The target is acylphosphatase from Planctomycetia, possibly a single domain of it: MAASSDGRGPRVDDRSRRVVVTYRGHVQGVGFRATAVHCARGLAVDGFVQNLPNGDVRMDVQGPRGDVDELMRRIGMEMSGRIDDTLVDPRDAMPPRNGFRIRY

The starting binder is a nanobody, numbered sequentially along its chain: QVQLVESGGGLVQPGGSLRLSCAASGFEFAGIYPALMGWFRQAPGQGLEAVAAINVIVGRTYYADSVKGRFTISRDNSKNTLYLQMNSLRAEDTAVYYCAASYIVSRRNPFAMDYWGQGTLVTVSS

Predicted structure:
């Protein structure tokens, strides 16, 4: 179909997955957000990673399922000694954001 | 809603093998990234025992000492299915086996689960 009422065209199947991930542990002040951005290199993901006031790090990321999975894998491997808990909360897709960035 | 449905149980002789399957349905498994999945069992008259788990994000697996080297947990994301390959079965493996999953993986408790299947019976008997 040439047009869609839901704001995404018929060729948006590659960006059908969005997750909000909460990382708990010794995750702030240790280069976590910079590491996450580095891990996203070469992946077709958009969104952000930010520190929360309660000491957690939150990542909101969208992209092809394989790229989102690979990003989480890379972060989990690189920061394994800092992460105590990982909480993955699925969300509805949204319009693509401009790259994957640190949000302050 | 999320459903986890086990299959593959049955009667098997000691030393034999079975492969259990857990078919997931609902949005979490099919496109949502469950952080943790696992298998548990309950023998007659006993409490629930953790058998195996997998941290889906990084692929790390955990096994009860009693099954290490005999059982292998795996999953096939393309089929929304978790597996437990059970080899060298013993009488003490007789139990109802449950599939379980969580959105949370904790380093301190890799067996904390939010969703549970209804179970499949495995009987190991001569």
């Amino acid at each position: 179909m040439a047009a869609s009422s839901d704001g995404r065209g018929p060729r948006v199947d590659d960006r059908s997955r969005r997750v909000v991930v909460t990382y708990r542990g010794h995750v702030q002040g240790v280069g976590f957000r910079a590491t996450a951005v580095h891990c996203a290199r070469g992946l077709a993901v958009d969104g952000f990673v930010q520190n929360l006031p309660n000491g957690d790090v939150r990542m909101d990321v969208q992209g092809p399922r394989g790229d989102v999975d690979e990003l989480m894998r890379r972060i989990g491997m690189e920061m394994s000694g800092r992460i105590d808990d990982t909480l993955v909360d699925p969300r509805d897709a949204m319009p693509p954001r401009n790259g994957f960035r640190i949000r302050y | 809603q999320v459903q986890l449905v086990e299959s593959g149980g049955g009667l098997v002789q000691p030393g034999g093998s079975l492969r259990l399957s857990c078919a997931a349905s609902g949005f979490e498994f099919a496109g949502i990234y469950p952080a943790l999945m696992g298998w548990f069992r309950q023998a007659p008259g006993q409490g629930l025992e953790a058998v195996a788990a997998i941290n889906v994000i990084v692929g790390r697996t955990y096994y009860a000492d009693s099954v290490k080297g005999r059982f292998t947990i795996s999953r096939d994301n393309s089929k929304n299915t978790l597996y437990l390959q059970m080899n060298s079965l013993r009488a003490e493996d007789t139990a109802v086996y449950y599939c379980a999953a969580s959105y949370i993986v904790s380093r301190r408790n890799p067996f904390a689960m939010d969703y549970w299947g209804q179970g499949t019976l495995v009987t190991v008997s001569s």

Every structure and binding outcome here comes from computation rather than measurement.

Introduce p.Ala30Asp/p.Gly31Arg/p.Tyr33Phe into the starting binder, our baseline, and what you get is a steep decline in predicted binding. In the baseline's CDR1, Ala30 and Gly31 graze target Arg17, while Tyr33 rests against target Arg17, Val19, Asp69, Met72 and Val88. The variant cannot be placed reliably, so we cannot tell whether the new charges or the missing hydroxyl matter.

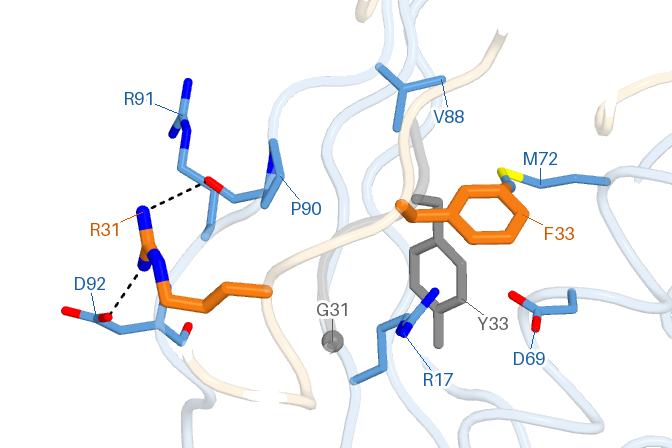
Here are p.Tyr33Phe and p.Gly31Arg, old side chains gray and new ones orange, with target residues including Arg17, Asp69 and Met72 in blue. These views use one predicted model apiece and draw its polar contacts as dashes; only those that persist from model to model count as bonds in the text.

The p.Ala30Asp/p.Tyr103Trp/p.Ser106Asn variant is predicted to associate far less readily than the baseline. In CDR3, Tyr103 pairs its backbone with target Val88 and leans on target Pro90, and Ser106 hydrogen-bonds to target Asp85. Larger side chains might disturb this fit along the target's strand, but no dependable pose emerges.

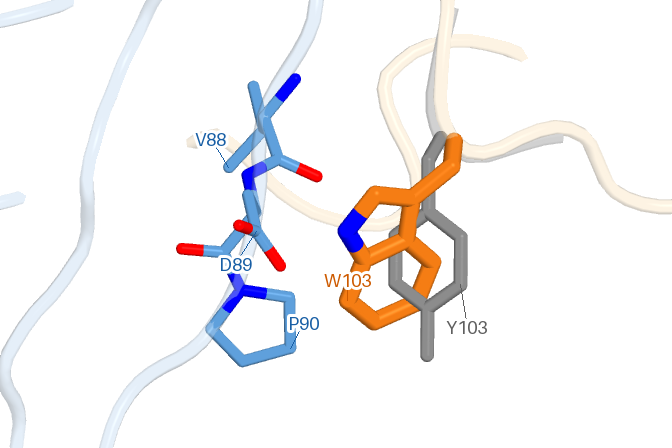
With the variant laid onto the baseline's pose, we see p.Tyr103Trp beside target Val88, Asp89 and Pro90.

With p.Phe27Tyr/p.Ser106Lys, the binder is expected to be much looser than the baseline. Binder Phe27 has no lasting contact to lose, whereas lysine at 106 removes the hydroxyl that bonds to target Asp85. Lysine beside an aspartate sounds attractive, and without a trustworthy structure the loss goes unexplained.

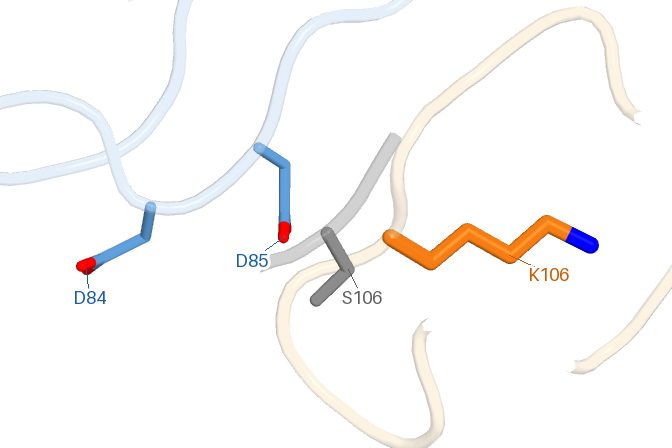
This overlay on the baseline's pose shows p.Ser106Lys with target Asp84 and Asp85.

In the model, p.Gly31Glu/p.Ile57Trp/p.Val105Gln makes the nanobody bind far worse. Ile57, in the baseline's CDR2, sits against target Met72 and Thr86, and binder Val105 shares a backbone hydrogen bond with that threonine. Tryptophan may be too bulky between helix and strand, though it arrives with other edits and the variant's placement is uncertain.

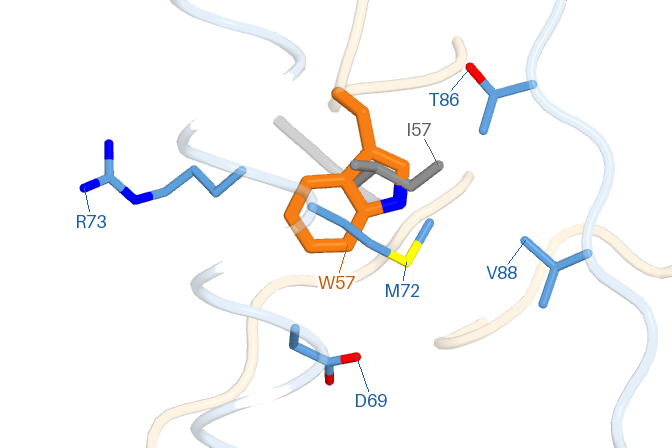
Around p.Ile57Trp we see target Met72, Arg73, Thr86 and Val88.

Set p.Phe27Leu/p.Tyr33Trp against the baseline, and the predicted advantage goes heavily to the baseline. Of the two original binder residues, only Tyr33 steadily touches the target. Its niche may not take a larger ring, or Phe27 may support the loop from within; we have no reliable pose to decide.

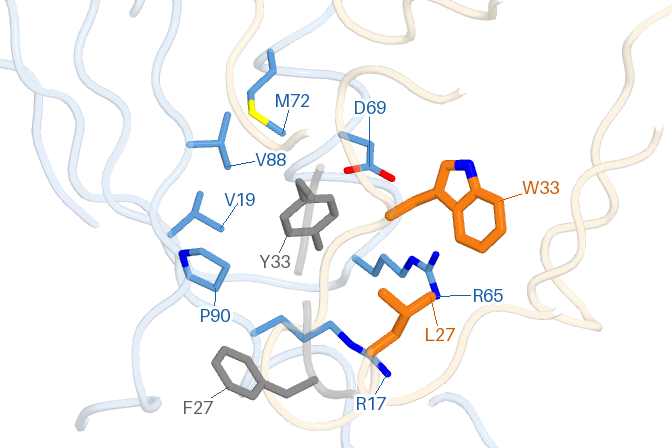
The edits p.Tyr33Trp and p.Phe27Leu appear with target Arg17, Val19, Asp69 and Met72.

For the p.Ala30Pro/p.Ala35Leu/p.Tyr103Glu variant, predicted binding deteriorates sharply. Binder Ala35 only brushes target Thr86 and Val88, and leucine adds bulk there. Proline constrains CDR1, and glutamate replaces the ring that lies on target Pro90. Any of these could be why no convincing complex forms in the model.

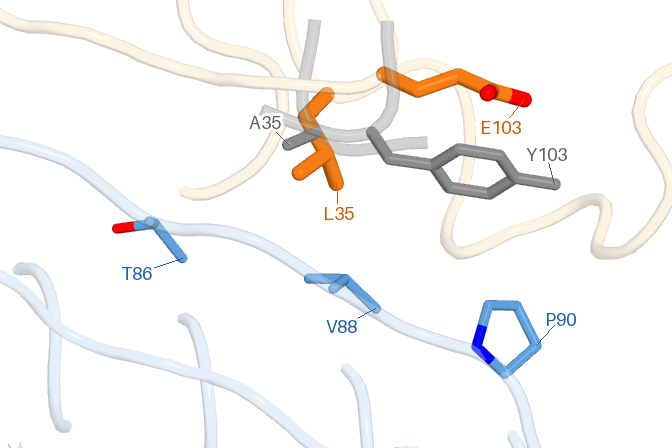
Target Thr86, Val88 and Pro90 are drawn with p.Tyr103Glu and p.Ala35Leu.

Introduce p.Ile32Gln/p.Tyr33Trp and you get a large drop in computed binding. Binder Ile32 makes only glancing contact with target Arg17, and the variant has no settled pose. Tryptophan at 33 has now fared badly with different partners, which suggests a size limit without isolating one.

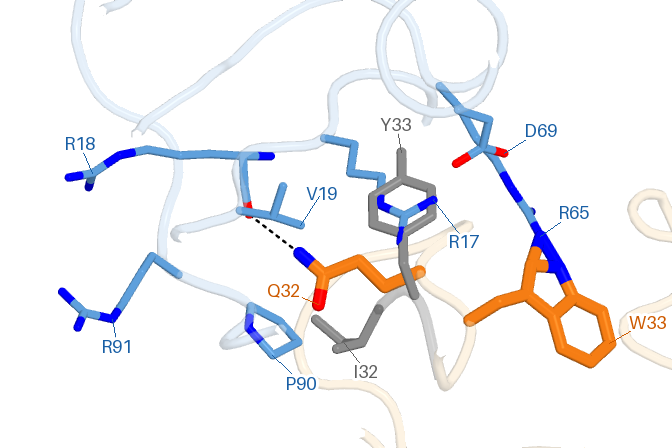
We see p.Tyr33Trp and p.Ile32Gln with target Arg17, Val19, Arg65 and Asp69.

The p.Leu36Ala/p.Ile104Arg variant is modelled as associating more readily than the baseline. Binder position 36 has no steady target contact before or after. Arg104 lies against target Leu87 as isoleucine did, presumably through the hydrocarbon part of its side chain, and binder Tyr33 loses touch with target Val19. These contacts do not explain the gain. Both edits carry forward into a new baseline.

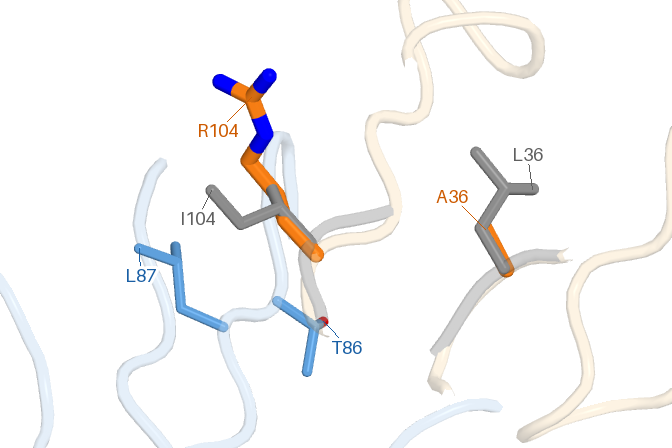
This view shows p.Ile104Arg and p.Leu36Ala with target Thr86 and Leu87.

With p.Ile32Leu/p.Tyr33Asp/p.Arg104Gln, we expect a looser binder than this baseline. Leu32 preserves isoleucine's contact with target Pro90. Asp33 forms salt bridges to target Arg17 and Arg65, but puts negative charge beside target Asp69, where tyrosine had rested. Gln104 merely skims target Leu87 and its neighbours. Repulsion and lost packing plausibly outweigh the new bridges.

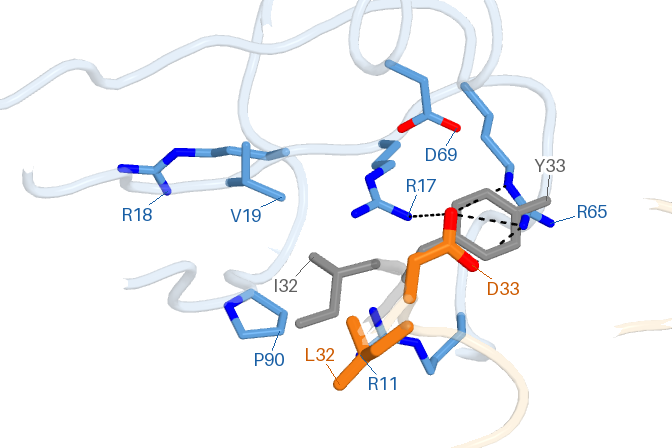
Here p.Tyr33Asp and p.Ile32Leu appear among target Arg17, Arg65, Asp69 and Pro90.

By prediction, p.Tyr103Leu/p.Val105Asn makes the nanobody bind much worse. Position 103 loses its backbone hydrogen bond to target Val88, although Asn105 keeps the one to target Thr86. Binder Arg104 also comes close to the like-charged target Arg24. Side chains influence backbone shape, and asparagine suits strands less than valine does, so the pairing may be fraying.

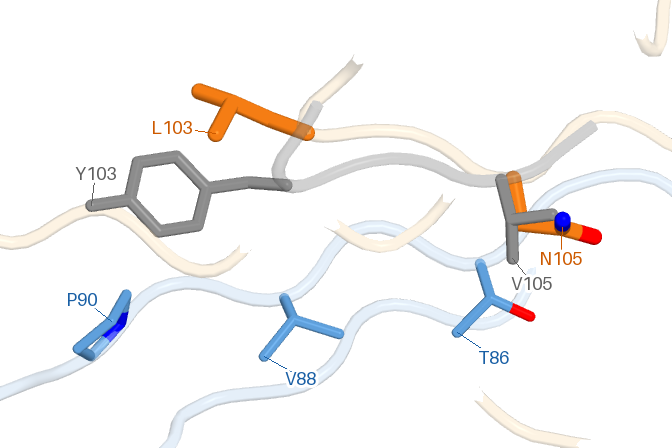
The edits p.Tyr103Leu and p.Val105Asn are shown with target Thr86, Val88 and Pro90.

Compare p.Ile57Val/p.Val105Asn with the baseline, and computed binding strongly favors the baseline. Valine is one carbon smaller than isoleucine and may underfill the space by target Met72 and Thr86. But binder Asn105 is present again, and no credible pose helps us separate them.

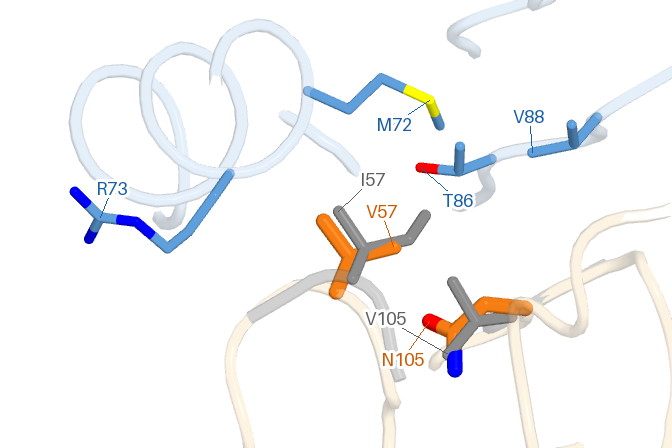
Target Met72, Arg73, Thr86 and Val88 accompany p.Ile57Val and p.Val105Asn.

For p.Glu28Ile/p.Ile57Leu/p.Arg108Gln, binding is expected to deteriorate greatly. Leu57 still meets target Met72 and Thr86, and reaches Val88 too. Meanwhile, the faint contacts of binder Glu28 with target Arg65 and binder Arg108 with target Asp84 vanish. Those opposite charges may help even at a distance, or isoleucine's particular shape may matter.

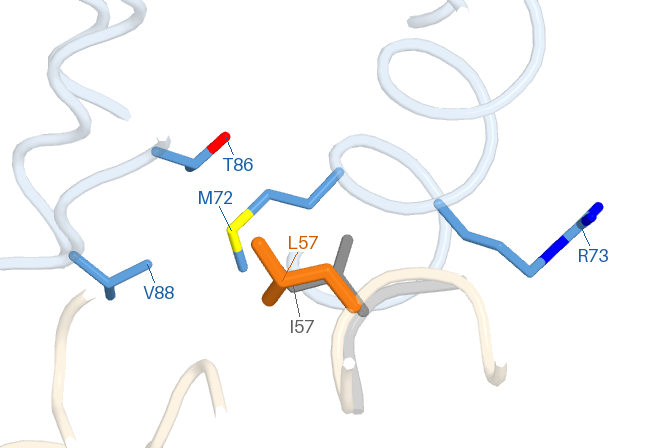
We look at p.Ile57Leu alongside target Met72, Thr86 and Val88.

Bring in p.Ile32Val/p.Val105Arg/p.Arg108Asn and what you get is a major decline in modelled binding. The shorter Val32 no longer reaches target Pro90. Arg105 retains the backbone bond to target Thr86, and Asn108 grazes target Asp84 as arginine did. Lost packing may contribute, as may a long, charged side chain in place of a compact valine.

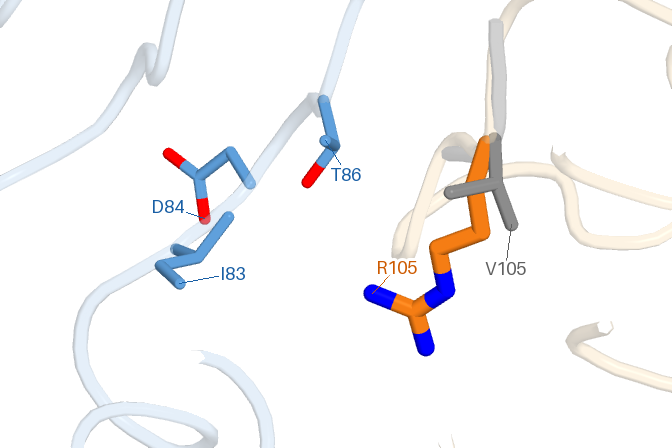
Here is p.Val105Arg with target Ile83, Asp84 and Thr86.

The p.Val105Ile/p.Ser106Arg variant is computed to associate much less readily than the baseline. Ile105 keeps its backbone bond and adds packing against target Thr86, but binder Ile57 loses its own contact there, as though the two compete for room. Arg106 gives up serine's hydrogen bond to target Asp85, while binder Arg104 settles against that aspartate. Neither edit can be blamed alone.

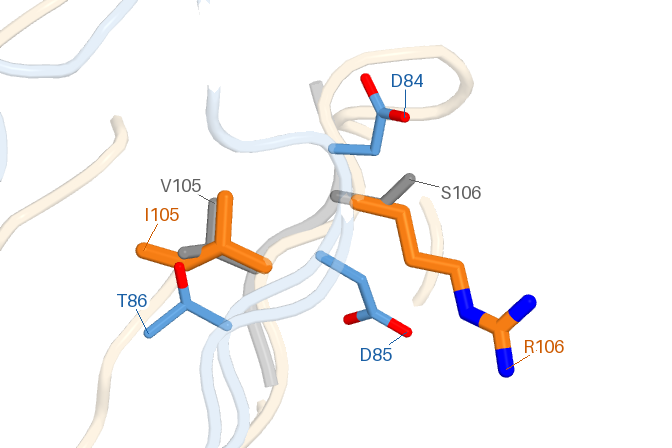
This close-up shows p.Val105Ile and p.Ser106Arg with target Asp84, Asp85 and Thr86.

With p.Phe27Leu/p.Arg108Tyr, the binder is predicted to be about on par with the baseline. Position 27 still makes no steady contact. Tyr108 lies against target Asp84 and hydrogen-bonds to it, where arginine hardly touched, and binder Tyr33 regains target Val19. Added contacts bring no clear benefit here, so the baseline stays.

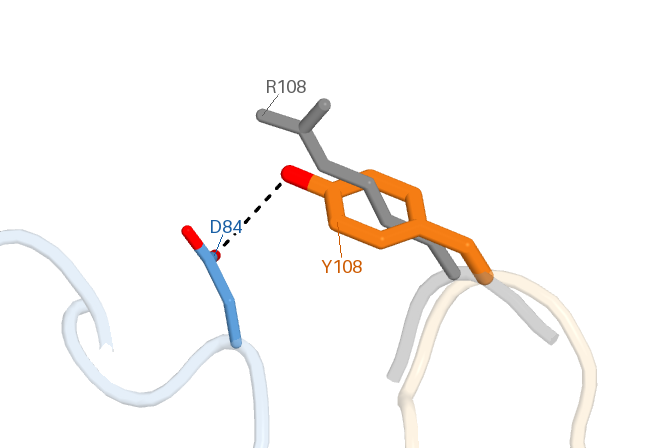
We see p.Arg108Tyr next to target Asp84.

In the calculations, p.Tyr33Phe/p.Tyr103Ser/p.Ser106Arg makes the nanobody bind better. Where Tyr33 rested on target Asp69, Phe33 nestles against target Arg17, Met72, Val88 and Pro90, a largely nonpolar patch that should suit a ring without a hydroxyl. Ser103 keeps the backbone bond to target Val88, so that bond needs no aromatic side chain. Arg106 loses the hydrogen bond to target Asp85, while binder Arg104 presses against that aspartate and nears target Arg24. All three edits carry forward, and none gets sole credit. Phe33 and Arg106 each appear earlier in much poorer variants, so their value seems to depend on the surrounding sequence.

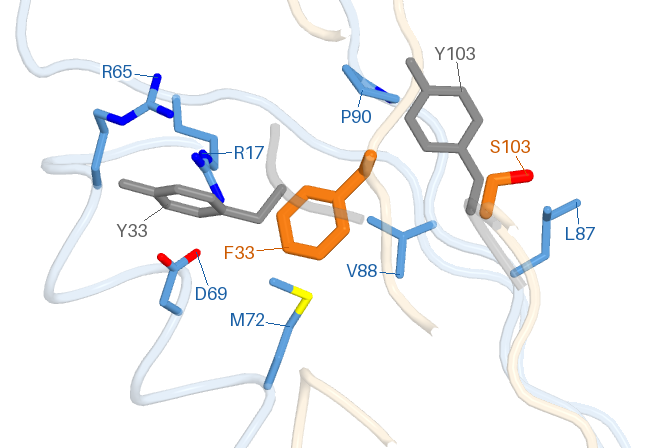
The edits p.Tyr33Phe and p.Tyr103Ser appear with target Arg17, Met72, Val88 and Pro90.

The best design overall is therefore p.Tyr33Phe/p.Leu36Ala/p.Tyr103Ser/p.Ile104Arg/p.Ser106Arg, with a confidently modelled interface and far better predicted binding than the start: QVQLVESGGGLVQPGGSLRLSCAASGFEFAGIFPAAMGWFRQAPGQGLEAVAAINVIVGRTYYADSVKGRFTISRDNSKNTLYLQMNSLRAEDTAVYYCAASSRVRRRNPFAMDYWGQGTLVTVSS

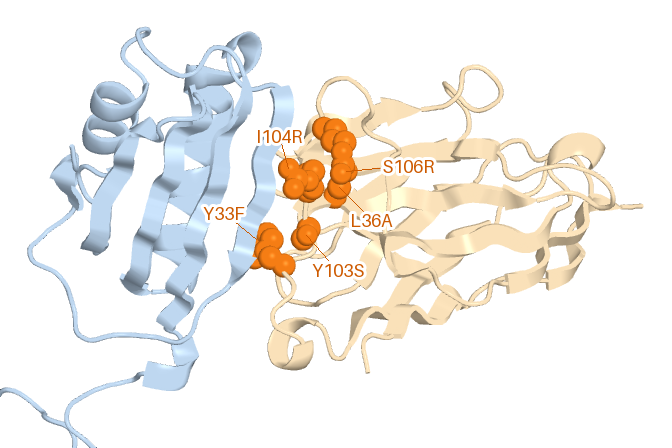
The whole final complex shows the target in pale blue, the binder in pale orange and the side chains that differ from the start as orange spheres.

So what does this target want from a binder? The predictions favor a CDR3 that runs along the target's strand, with binder positions 103, 105 and 107 bonding backbone to backbone with target Val88, Thr86 and Asp84. Serine is enough at 103, and valine is preferred at 105. They also favor arginines facing the strand's acids. Binder Arg107 forms a salt bridge with target Asp84 and hydrogen-bonds to the backbone of target Ile83. Binder Arg104 bridges to target Asp85 and covers target Leu87, despite the like charge of target Arg24 nearby.

Toward the helix, the predictions favor nonpolar side chains of the appropriate size: binder Phe33 in the patch around target Met72 and Val88, Ile57 against target Met72 and Thr86, and Val58 against target Gly76 and Met77. Binder Glu28 adds a salt bridge to target Arg65. Val58 and Arg107 are never varied, so their case rests on the modelled structure alone.

The predictions disfavor tryptophan or aspartate at binder position 33, replacements for Ile57 or Val105, and changes that undo the backbone pairing. Because every edit comes with others, take these as patterns across variants, with no single substitution judged on its own.